Q: What is the starting design, and how does it sit on its target?

A: It is a 65-residue minibinder posed against a bacterial tRNA-specific adenosine deaminase, an enzyme that converts adenosine to inosine in transfer RNA. Nothing here is measured: the structures are computed, and the effect of each sequence change is inferred from how a structure-prediction model rates the interface.

Target sequence: MTSAPDPLRPEPDPLRPEPDSLRPGAAPLGDDDLMALALAEARAAAEPGPDRARPDVPIGAVVIGPDGRVLARAGNRREADEDPTAHAEVLALRAAARATGRWNLSGCTLAVTLEPCTMCAGAIVLSRIERVVYGASDPKAGAAGSLYDLLREPRLNHRCEVTSGVRAEECGDLLREFFRARRARR

Starting design: KRYEYLTILEDGNLYILLAELNEDNEVIATYEIEVKNGRDATIEDLVEVVKEELGEDDVELERIY

A model of the two together, with the target as the first chain:
């Protein structure tokens, strides 16, 4: 009997060739490059389409392995999936774990266009992400330096390195554009 | 009045991005409001800022993300 995917079953195939950062002689992706990938996912999340009754807030994330490979990319899907936990960070972490076959993402970097909230910061810590790169600060929900700093809390059993403000103006402008575009829908 | 919102920080200034909703949850207007001294503002403080800036007596804010 073939039925809808069971979310408790592992997704297959952590072995895939990646043509970008795995090419011999290619320069490693820098933080601006990682944010460019996250921004692309953010923009895609706000685009209408057959699987989106309403666009999602344009927030995007990528996970990079310790060898510089892109393990996962995701955009916000709260609206698309009707899932209150479907933030870009959570989706990217889950996809990276499936791609590697491991829950433990030690040595990986997560880049995200908006400062992680408390939910996502907790998921990041639990996944053992080594380094977080984020764009715009979120003064009223951010848990990586604004309201709280869960990523670097010494009483937790894991601490991340954090780089903030990468392409922050661009990340913030995307959110402004999204809000402004909503007023014109009829 | 009901609004969906996010906040952002730009050049040290806090801004509230707002989308006003009608009874059918459709966005009918958008606003951007600068909040002075917003770092320590509570959600109740943000509600008061929106009331004052938009001239509304009744404001409900729902974070969109």
């Amino acid at each position: 009997m073939t039925s809808a995917p069971d979310p408790l079953r592992p997704e297959p195939d952590p072995l895939r060739p990646e043509p970008d950062s795995l090419r011999p002689g290619a320069a490693p992706l820098g933080d601006d490059d990682l944010m460019a990938l996250a921004l692309a996912e953010a923009r895609a999340a706000a685009e209408p389409g057959p699987d989106r009754a309403r666009p999602d807030v344009p927030i995007g994330a990528v996970v990079i392995g310790p060898d510089g490979r892109v393990l996962a990319r995701a955009g916000n899907r709260r609206e698309a999936d009707e899932d209150p936990t479907a933030h870009a960070e959570v989706l990217a972490l889950r996809a990276a774990a499936r791609a590697t076959g491991r829950w433990n993402l030690s040595g990986c970097t997560l880049a995200v266009t908006l400062e992680p909230c408390t939910m996502c910061a907790g998921a990041i810590v639990l996944s053992r992400i080594e380094r977080v790169v984020y764009g715009a600060s979120d003064p009223k929900a951010g848990a990586a330096g604004s309201l709280y700093d869960l990523l670097r809390e010494p009483r937790l059993n894991h601490r991340c390195e954090v780089t903030s403000g990468v392409r922050a103006e661009e990340c913030g402008d995307l959110l402004r554009e999204f809000f402004r575009a909503r007023r014109a829908r009829r | 009045k009901r609004y969906e919102y996010l906040t952002i920080l730009e050049d040290g200034n806090l801004y509230i991005l707002l989308a006003e909703l009608n009874e059918d949850n459709e966005v009918i207007a958008t606003y951007e409001i600068e909040v002075k001294n917003g770092r320590d503002a509570t959600i109740e403080d943000l509600v008061e800022v929106v009331k004052e800036e938009l001239g509304e007596d009744d404001v409900e804010l729902e974070r969109i993300y």

The binder's first two strands carry much of the contact. L6 and L17 lie against the target's L175 and F179, while L9 and L14 rest on P139. Charges frame this greasy patch: binder E10 and E32 pair with target R176, and binder E4 pairs with target R182. At the far end of the chain, I64 covers V57 and F179, and Y65 reaches a pocket lined by I59, N76, H87 and L114, where it hydrogen-bonds to E89.

Q: Classify the effect of L to F at position 17 with Y to R at position 65 on binding to the target as increased, decreased, or unchanged.

A: Increased, by prediction, and both substitutions enter the running best. On strand 2, F17 keeps the contacts L17 had with the target's L175, R176 and F179. At the chain's end, R65 gives up V57, N76 and L114 but holds I59 and H87, hydrogen-bonds to H87, and forms a salt bridge with E89. A positive charge facing E89 probably helps, though the round doesn't separate the two changes.

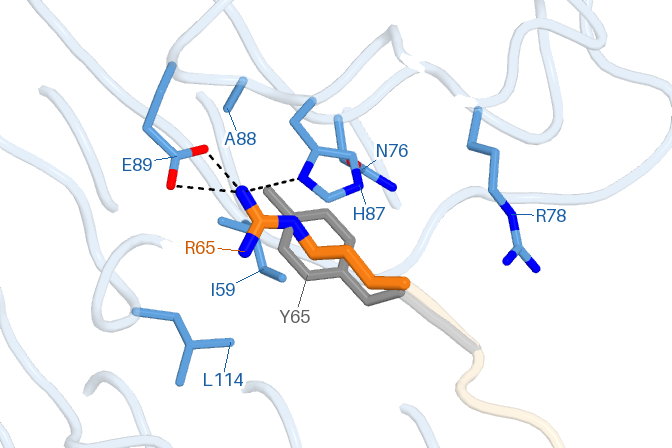
Y to R at position 65, with the old side chain gray, the new one orange, and target residues including I59, H87 and E89 blue. Only one of the repeated predictions is pictured each time, with dashes for its possible hydrogen bonds; the discussion ignores those that don't recur across predictions.

Q: I'm deciding whether to order the variant with Y to S at position 15 and F to E at position 17. Does it bind the target better or worse than the running best?

A: Worse, and the predicted drop is large, so the running best stays. F17 had been packed against the target's L175, R176 and F179, with Y15 only grazing R176. With S15 and E17, the model no longer places the binder with confidence. A likely reason is that a charged side chain suits the greasy L175 and F179 poorly, even with R176 close by.

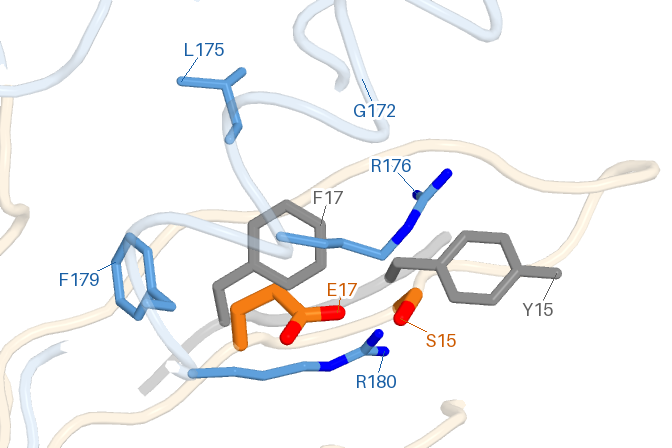
Y to S at position 15 and F to E at position 17, near target residues L175, R176 and F179.

Q: Is Y to N at position 5 with L to Y at position 6 expected to increase the affinity of the binder for the target?

A: No; a large decrease is expected, and neither substitution is kept. Both positions are on strand 1. L6 sits among the target's L114, L175 and F179, whereas Y5 has only marginal contact with F179. The changed binder has no reliable predicted placement. Tyrosine's extra bulk and polar hydroxyl may fit badly in L6's greasy niche, but N5 could share the blame.

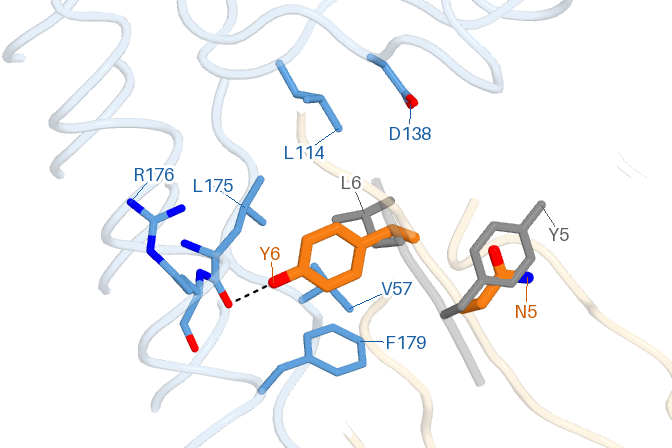
Y to N at position 5 and L to Y at position 6, near target residues L114, L175 and F179.

Q: I'm sorry to bother you, but could you say whether R to Y at position 39 with I to F at position 64 is a favourable change for binding the target?

A: No, it is predicted to be unfavourable, and the running best is unchanged. Locally the contacts look fuller: Y39 gains a backbone hydrogen bond to the target's K140, and F64 keeps V57, F179 and a backbone hydrogen bond to R78 while adding I59 and L114. Elsewhere, T7 loses its hydrogen bond to D138 and its contact with P139, and L9 loses a backbone pairing with S137. The larger F64 may shift the binder, but the contacts don't settle it.

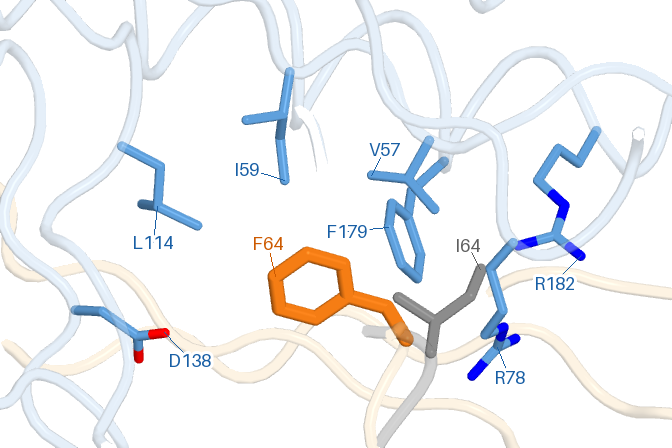
I to F at position 64, near target residues V57, I59, L114 and F179.

Q: Is F to Y at position 17 with T to V at position 30 an upgrade?

A: No, a downgrade, and a large one by prediction; the running best carries on without it. F17 packs on the target's L175, R176 and F179. T30, on strand 3, touches F179 and R183, and its side chain hydrogen-bonds to the backbone of F179. With both replaced, no dependable interface is modelled. Valine cannot make that side-chain hydrogen bond, which is a plausible part of the loss, though Y17 also changes the greasy patch.

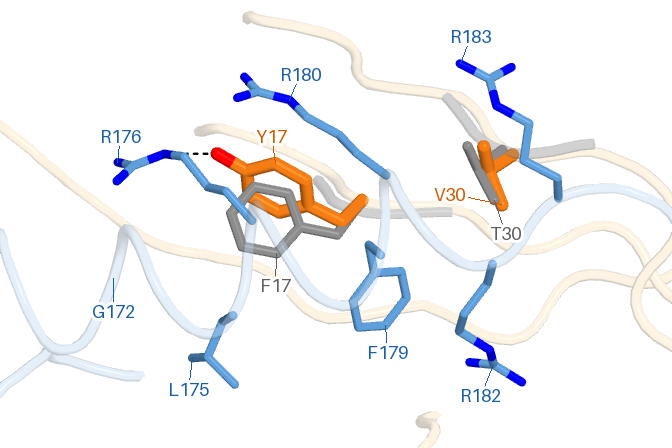
F to Y at position 17 and T to V at position 30, near target residues L175, F179 and R183.

Q: Classify the effect of L to I at position 6 with V to I at position 27 on binding to the target as increased, decreased, or unchanged.

A: Increased, with a large predicted gain, and the pair joins the running best. I6 still packs on the target's L114 and F179, though it lets go of L175. In its loop, residue 27 moves from R182 to R54. Around them, T7's side chain now hydrogen-bonds to the backbone of K140, N25's backbone hydrogen-bonds to R54, and R65 reaches V57, while E4 loses its salt bridge with R182. Isoleucine's different shape may seat strand 1 better, but the round cannot credit either substitution alone.

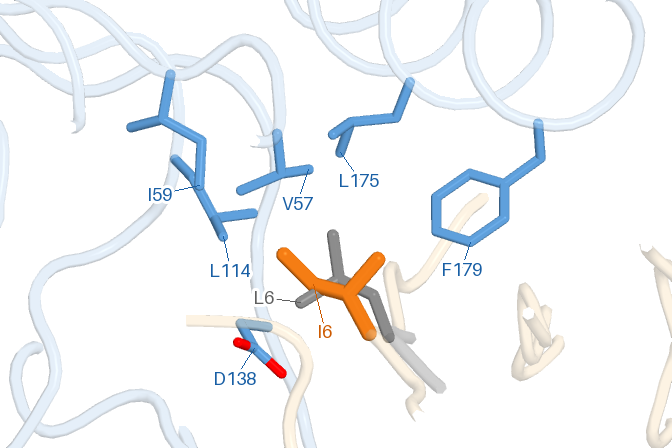
L to I at position 6, near target residues L114, L175 and F179.

Q: I'm deciding whether to order the variant with A to S at position 29 and R to K at position 39. Does it bind the target better or worse than the running best?

A: Better; binding is predicted to improve, and this variant becomes the running best. A29, on strand 3, had no steady contact with the target, whereas the side chain of S29 hydrogen-bonds to the backbone of A184. K39 gains a backbone hydrogen bond to K140, where R39 had only loose contact, and L14 now packs on K140 too. The hydroxyl of S29 offers a polar contact that alanine lacks, a likely but unisolated contribution.

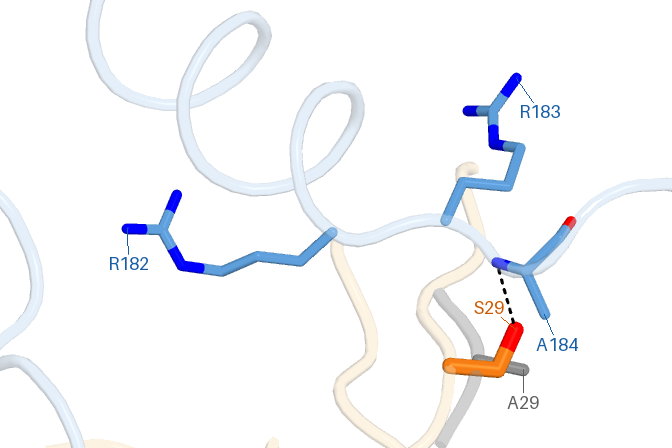
A to S at position 29, near target residues R182, R183 and A184.

Q: Is E to D at position 4 with E to Y at position 10 expected to increase the affinity of the binder for the target?

A: No; a large decrease is expected, so both glutamates remain. E4 now bridges the target's R54 and R78, and the shorter D4 keeps only R78. E10 has a salt bridge with R176 despite lying near the like-charged D173. Y10 instead hydrogen-bonds to E169 and D173 and packs around G172, but the pairing with R176 is gone. I8 also loses A136, and I27 loses R54. Fewer charge pairs may explain the drop, with the share of each substitution unknown.

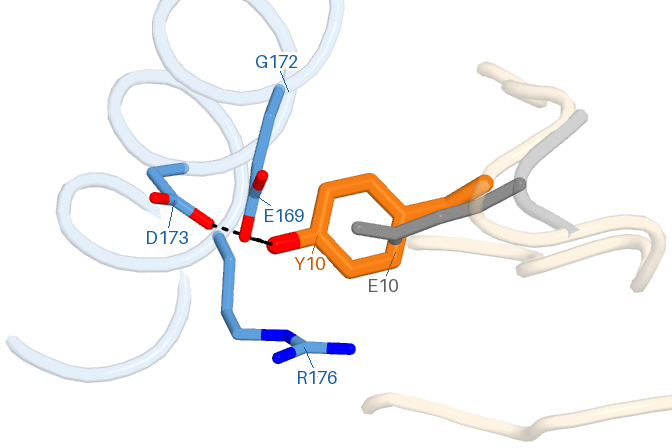
E to Y at position 10, near target residues E169, G172, D173 and R176.

Q: I'm sorry to bother you, but could you say whether I to Y at position 6 with T to V at position 30 is a favourable change for binding the target?

A: No, unfavourable, and by a wide predicted margin; the running best holds. I6 packs on the target's L114 and F179. T30's side chain hydrogen-bonds to the backbone of F179 and R183 while touching F179 and R182. Once both change, the model finds no trustworthy placement. As valine cannot replace threonine's hydrogen bonds and tyrosine brings bulk to a greasy niche, either could contribute.

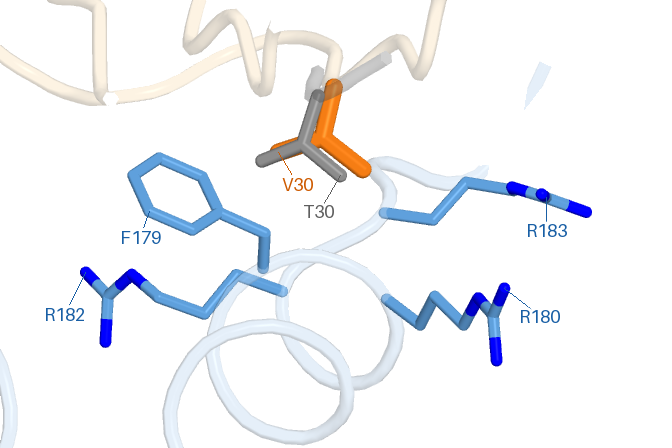
T to V at position 30, near target residues F179, R182 and R183.

Q: Is L to T at position 14 with E to L at position 32 an upgrade?

A: No, a downgrade by prediction, and the running best is kept. T14 still meets the target's P139 but loses K140. On strand 3, E32 has salt bridges with R176 and R180; L32 has only faint contact with R176 and R183. S29's hydrogen bond to the backbone of A184 also disappears, although L9 gains S137 and G38 a backbone hydrogen bond to K140. An uncharged leucine cannot pair with arginines, a probable cost here.

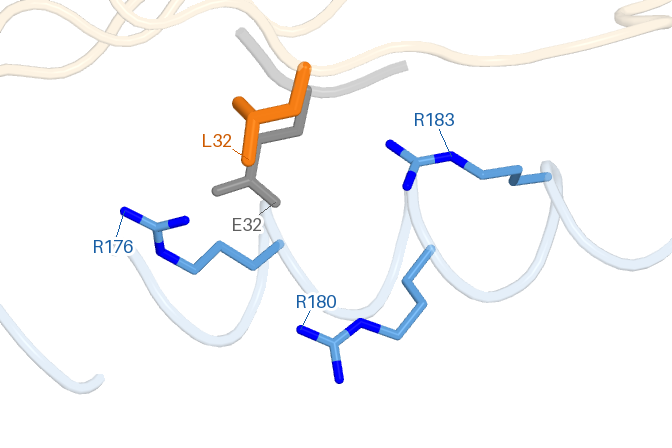
E to L at position 32, near target residues R176, R180 and R183.

Q: Classify the effect of T to Q at position 7 with N to D at position 25 on binding to the target as increased, decreased, or unchanged.

A: Decreased, and heavily, by prediction; the running best does not move. T7's side chain hydrogen-bonds to D138 and to the backbone of K140, and T7 also packs on K140. N25 uses its backbone to hydrogen-bond to R54. The variant has no firm predicted interface. Glutamine is still polar but longer, so it may not fit threonine's place; the contacts don't show what D25 contributes.

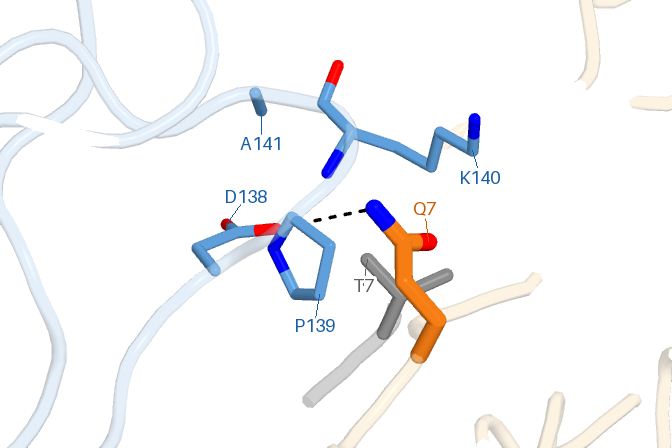
T to Q at position 7, near target residues D138, P139 and K140.

Q: I'm deciding whether to order the variant with I to H at position 8 and Y to W at position 15. Does it bind the target better or worse than the running best?

A: Worse; a large drop in binding is predicted, and the variant is set aside. I8, on strand 1, packs on the target's A136 and G172, and Y15 only brushes R176. With H8 and W15, the model cannot settle on an interface. Polar histidine is probably a poor substitute for isoleucine against A136, though the bulkier W15 cannot be ruled out as a cause.

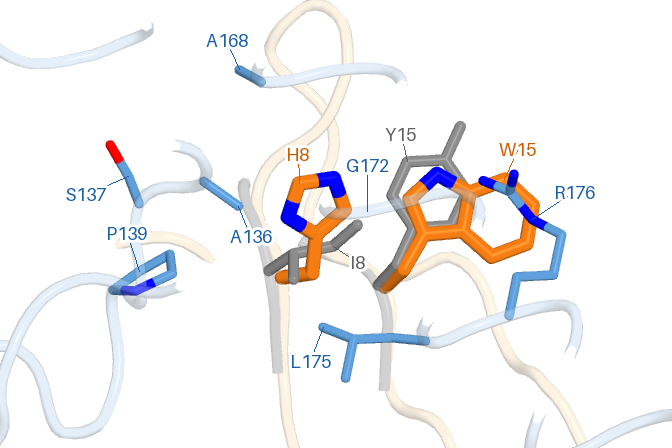
I to H at position 8 and Y to W at position 15, near target residues A136, G172 and R176.

Q: Is I to V at position 8 with E to R at position 10 expected to increase the affinity of the binder for the target?

A: No; a large decrease is expected, and the running best survives. The smaller V8 has only weak contact with its surroundings, including A136 and G172. R10 gains salt bridges with the target's E169 and D173, but now sits near R176, a like charge where E10 had a partner. Also lost are the contacts of E4 and I27 with R54, and S29's hydrogen bond to the backbone of A184. Losing the attraction to R176 may outweigh the new pairs, but V8 confounds the reading.

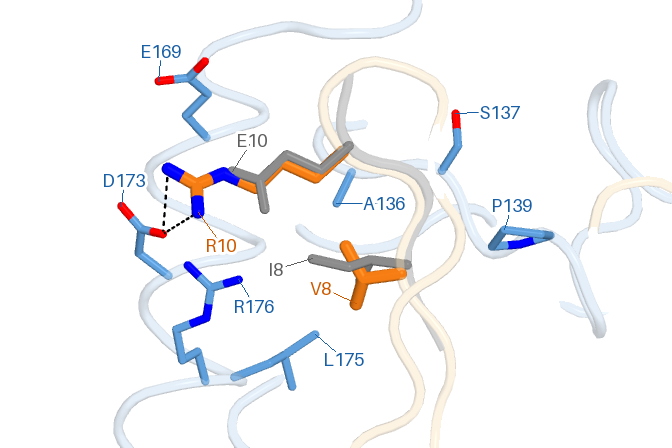
I to V at position 8 and E to R at position 10, near target residues A136, E169, D173 and R176.

Q: I'm sorry to bother you, but could you say whether E to Y at position 10 with L to E at position 46 is a favourable change for binding the target?

A: No, strongly unfavourable by prediction, so neither substitution is adopted. On the binder's helix, E46 keeps L46's contact with the target's K140 and adds a salt bridge to it. Y10 packs on A168 and E169 but gives up the salt bridge with R176. E4 loses R54, L14 loses K140, and T7 trades its hydrogen bond to K140's backbone for contact with P139. The missing charge pair at R176 is a reasonable suspect, not a proven one.

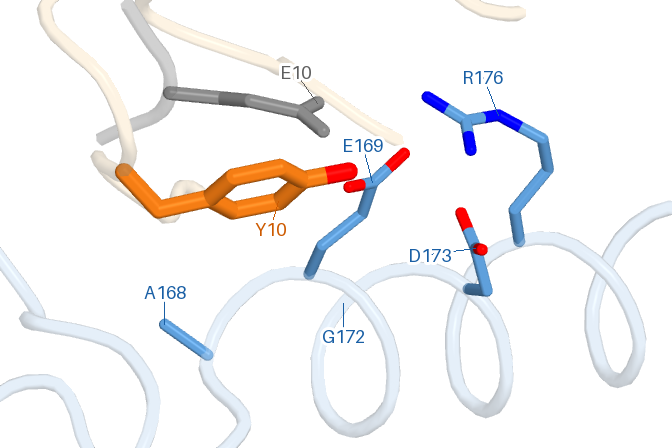
E to Y at position 10, near target residues A168, E169, D173 and R176.

Q: Is L to I at position 18 with I to Y at position 64 an upgrade?

A: No, a predicted downgrade, and the running best stands. Residue 18 has only slight contact with the target's F179 before and after. Y64 still packs on V57 and F179 but loses the backbone hydrogen bond to R78. I27 swaps R54 for F178, E4 loses its salt bridge with R54, and S29 loses A184. The bulkier tyrosine may disturb how the chain's end sits, though that is only an inference.

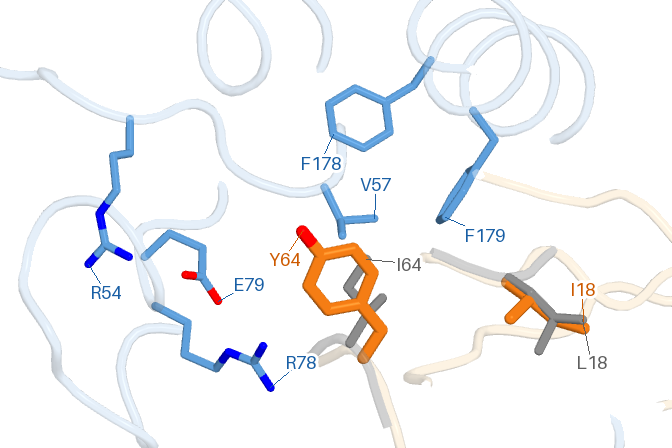
L to I at position 18 and I to Y at position 64, near target residues V57, R78 and F179.

Q: Classify the effect of K to R at position 39 with R to Y at position 65 on binding to the target as increased, decreased, or unchanged.

A: Decreased, with a large predicted loss, and the running best is untouched. R39 keeps the backbone hydrogen bond to the target's K140. Y65 packs on I59, N76 and H87 and hydrogen-bonds to E89 and the backbone of A88, but it loses V57, the hydrogen bonds to H87 and the salt bridge with E89. T7 also loses its bond to K140's backbone. Removing the positive charge opposite E89 is the likeliest cost, with R39's part unresolved.

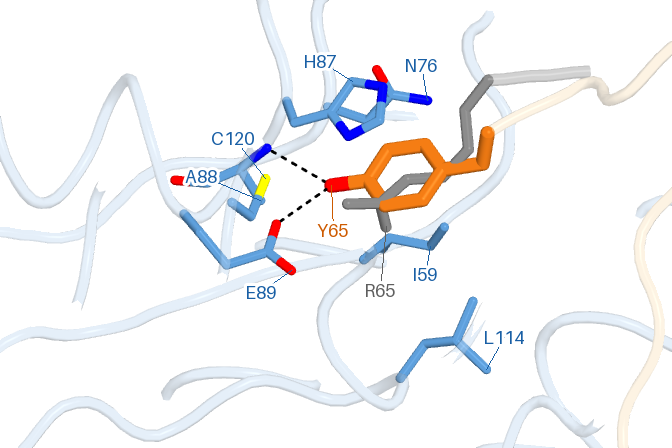
R to Y at position 65, near target residues I59, H87, A88 and E89.

Q: I'm deciding whether to order the variant with F to M at position 17 and N to L at position 25. Does it bind the target better or worse than the running best?

A: Worse; binding is predicted to drop sharply, and the substitutions are not carried forward. M17 keeps the target's R176 and F179 but loses L175. L25 has no steady contact, so the backbone hydrogen bond to R54 is gone, as are the contacts of E4 and I27 with R54. I8 and Y15 gain R176, while I8 loses A136. Methionine lacks phenylalanine's aromatic ring, which may matter beside F179, but the changes at R54 cloud the picture.

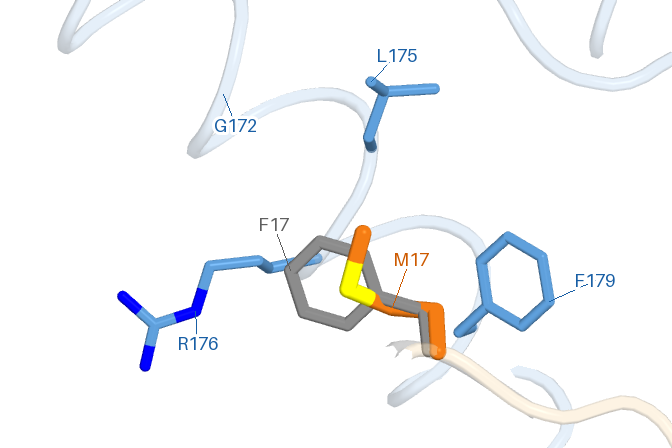
F to M at position 17, near target residues L175, R176 and F179.

Q: Which design is the overall best?

A: The one that gained S29 and K39, which no later round displaces. It also carries I6, F17, I27 and R65, and is predicted to bind far better than the starting design.

Final design: KRYEYITILEDGNLYIFLAELNEDNEIISTYEIEVKNGKDATIEDLVEVVKEELGEDDVELERIR

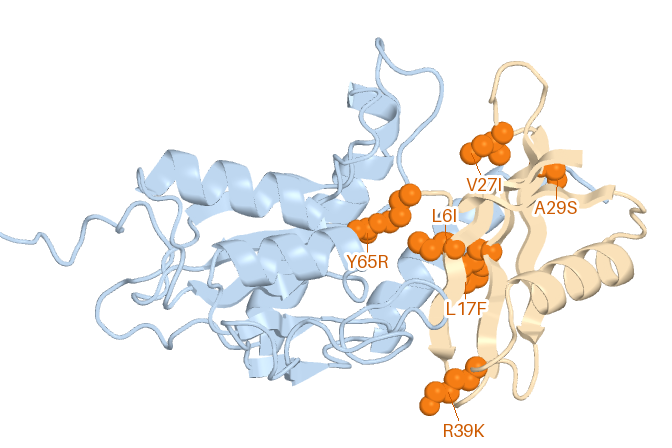
The whole final complex, with the target pale blue, the binder pale orange, and side chains that differ from the start shown as orange spheres.

Q: What does this target want from a binder?

A: The predictions favor a greasy core with charged and polar contacts around it. Against L114, L175 and F179, they favor isoleucine at position 6 and phenylalanine at 17; tyrosine does badly at both, as do glutamate and methionine at 17. Isoleucine also looks best at 8, beside A136 and G172, and at 64, over V57 and F179.

Around that core, charge should match the target. Glutamate at 10 faces R176, and every replacement tried there accompanies a large predicted loss, even when it finds new partners. Glutamate at 32 suits R176 and R180, glutamate at 4 suits R54 and R78, and arginine at 65 suits E89 and H87. Threonine at 7 and 30 and serine at 29 supply small side chains that hydrogen-bond to the target's backbone; valine at 30 fares badly both times.

What to avoid, then, is polar or charged groups in the greasy core, extra bulk at 6 or 64, and the loss of charges that pair with the target's arginines or E89. Since every round changes two positions at once, these are leanings drawn from predictions, not isolated effects.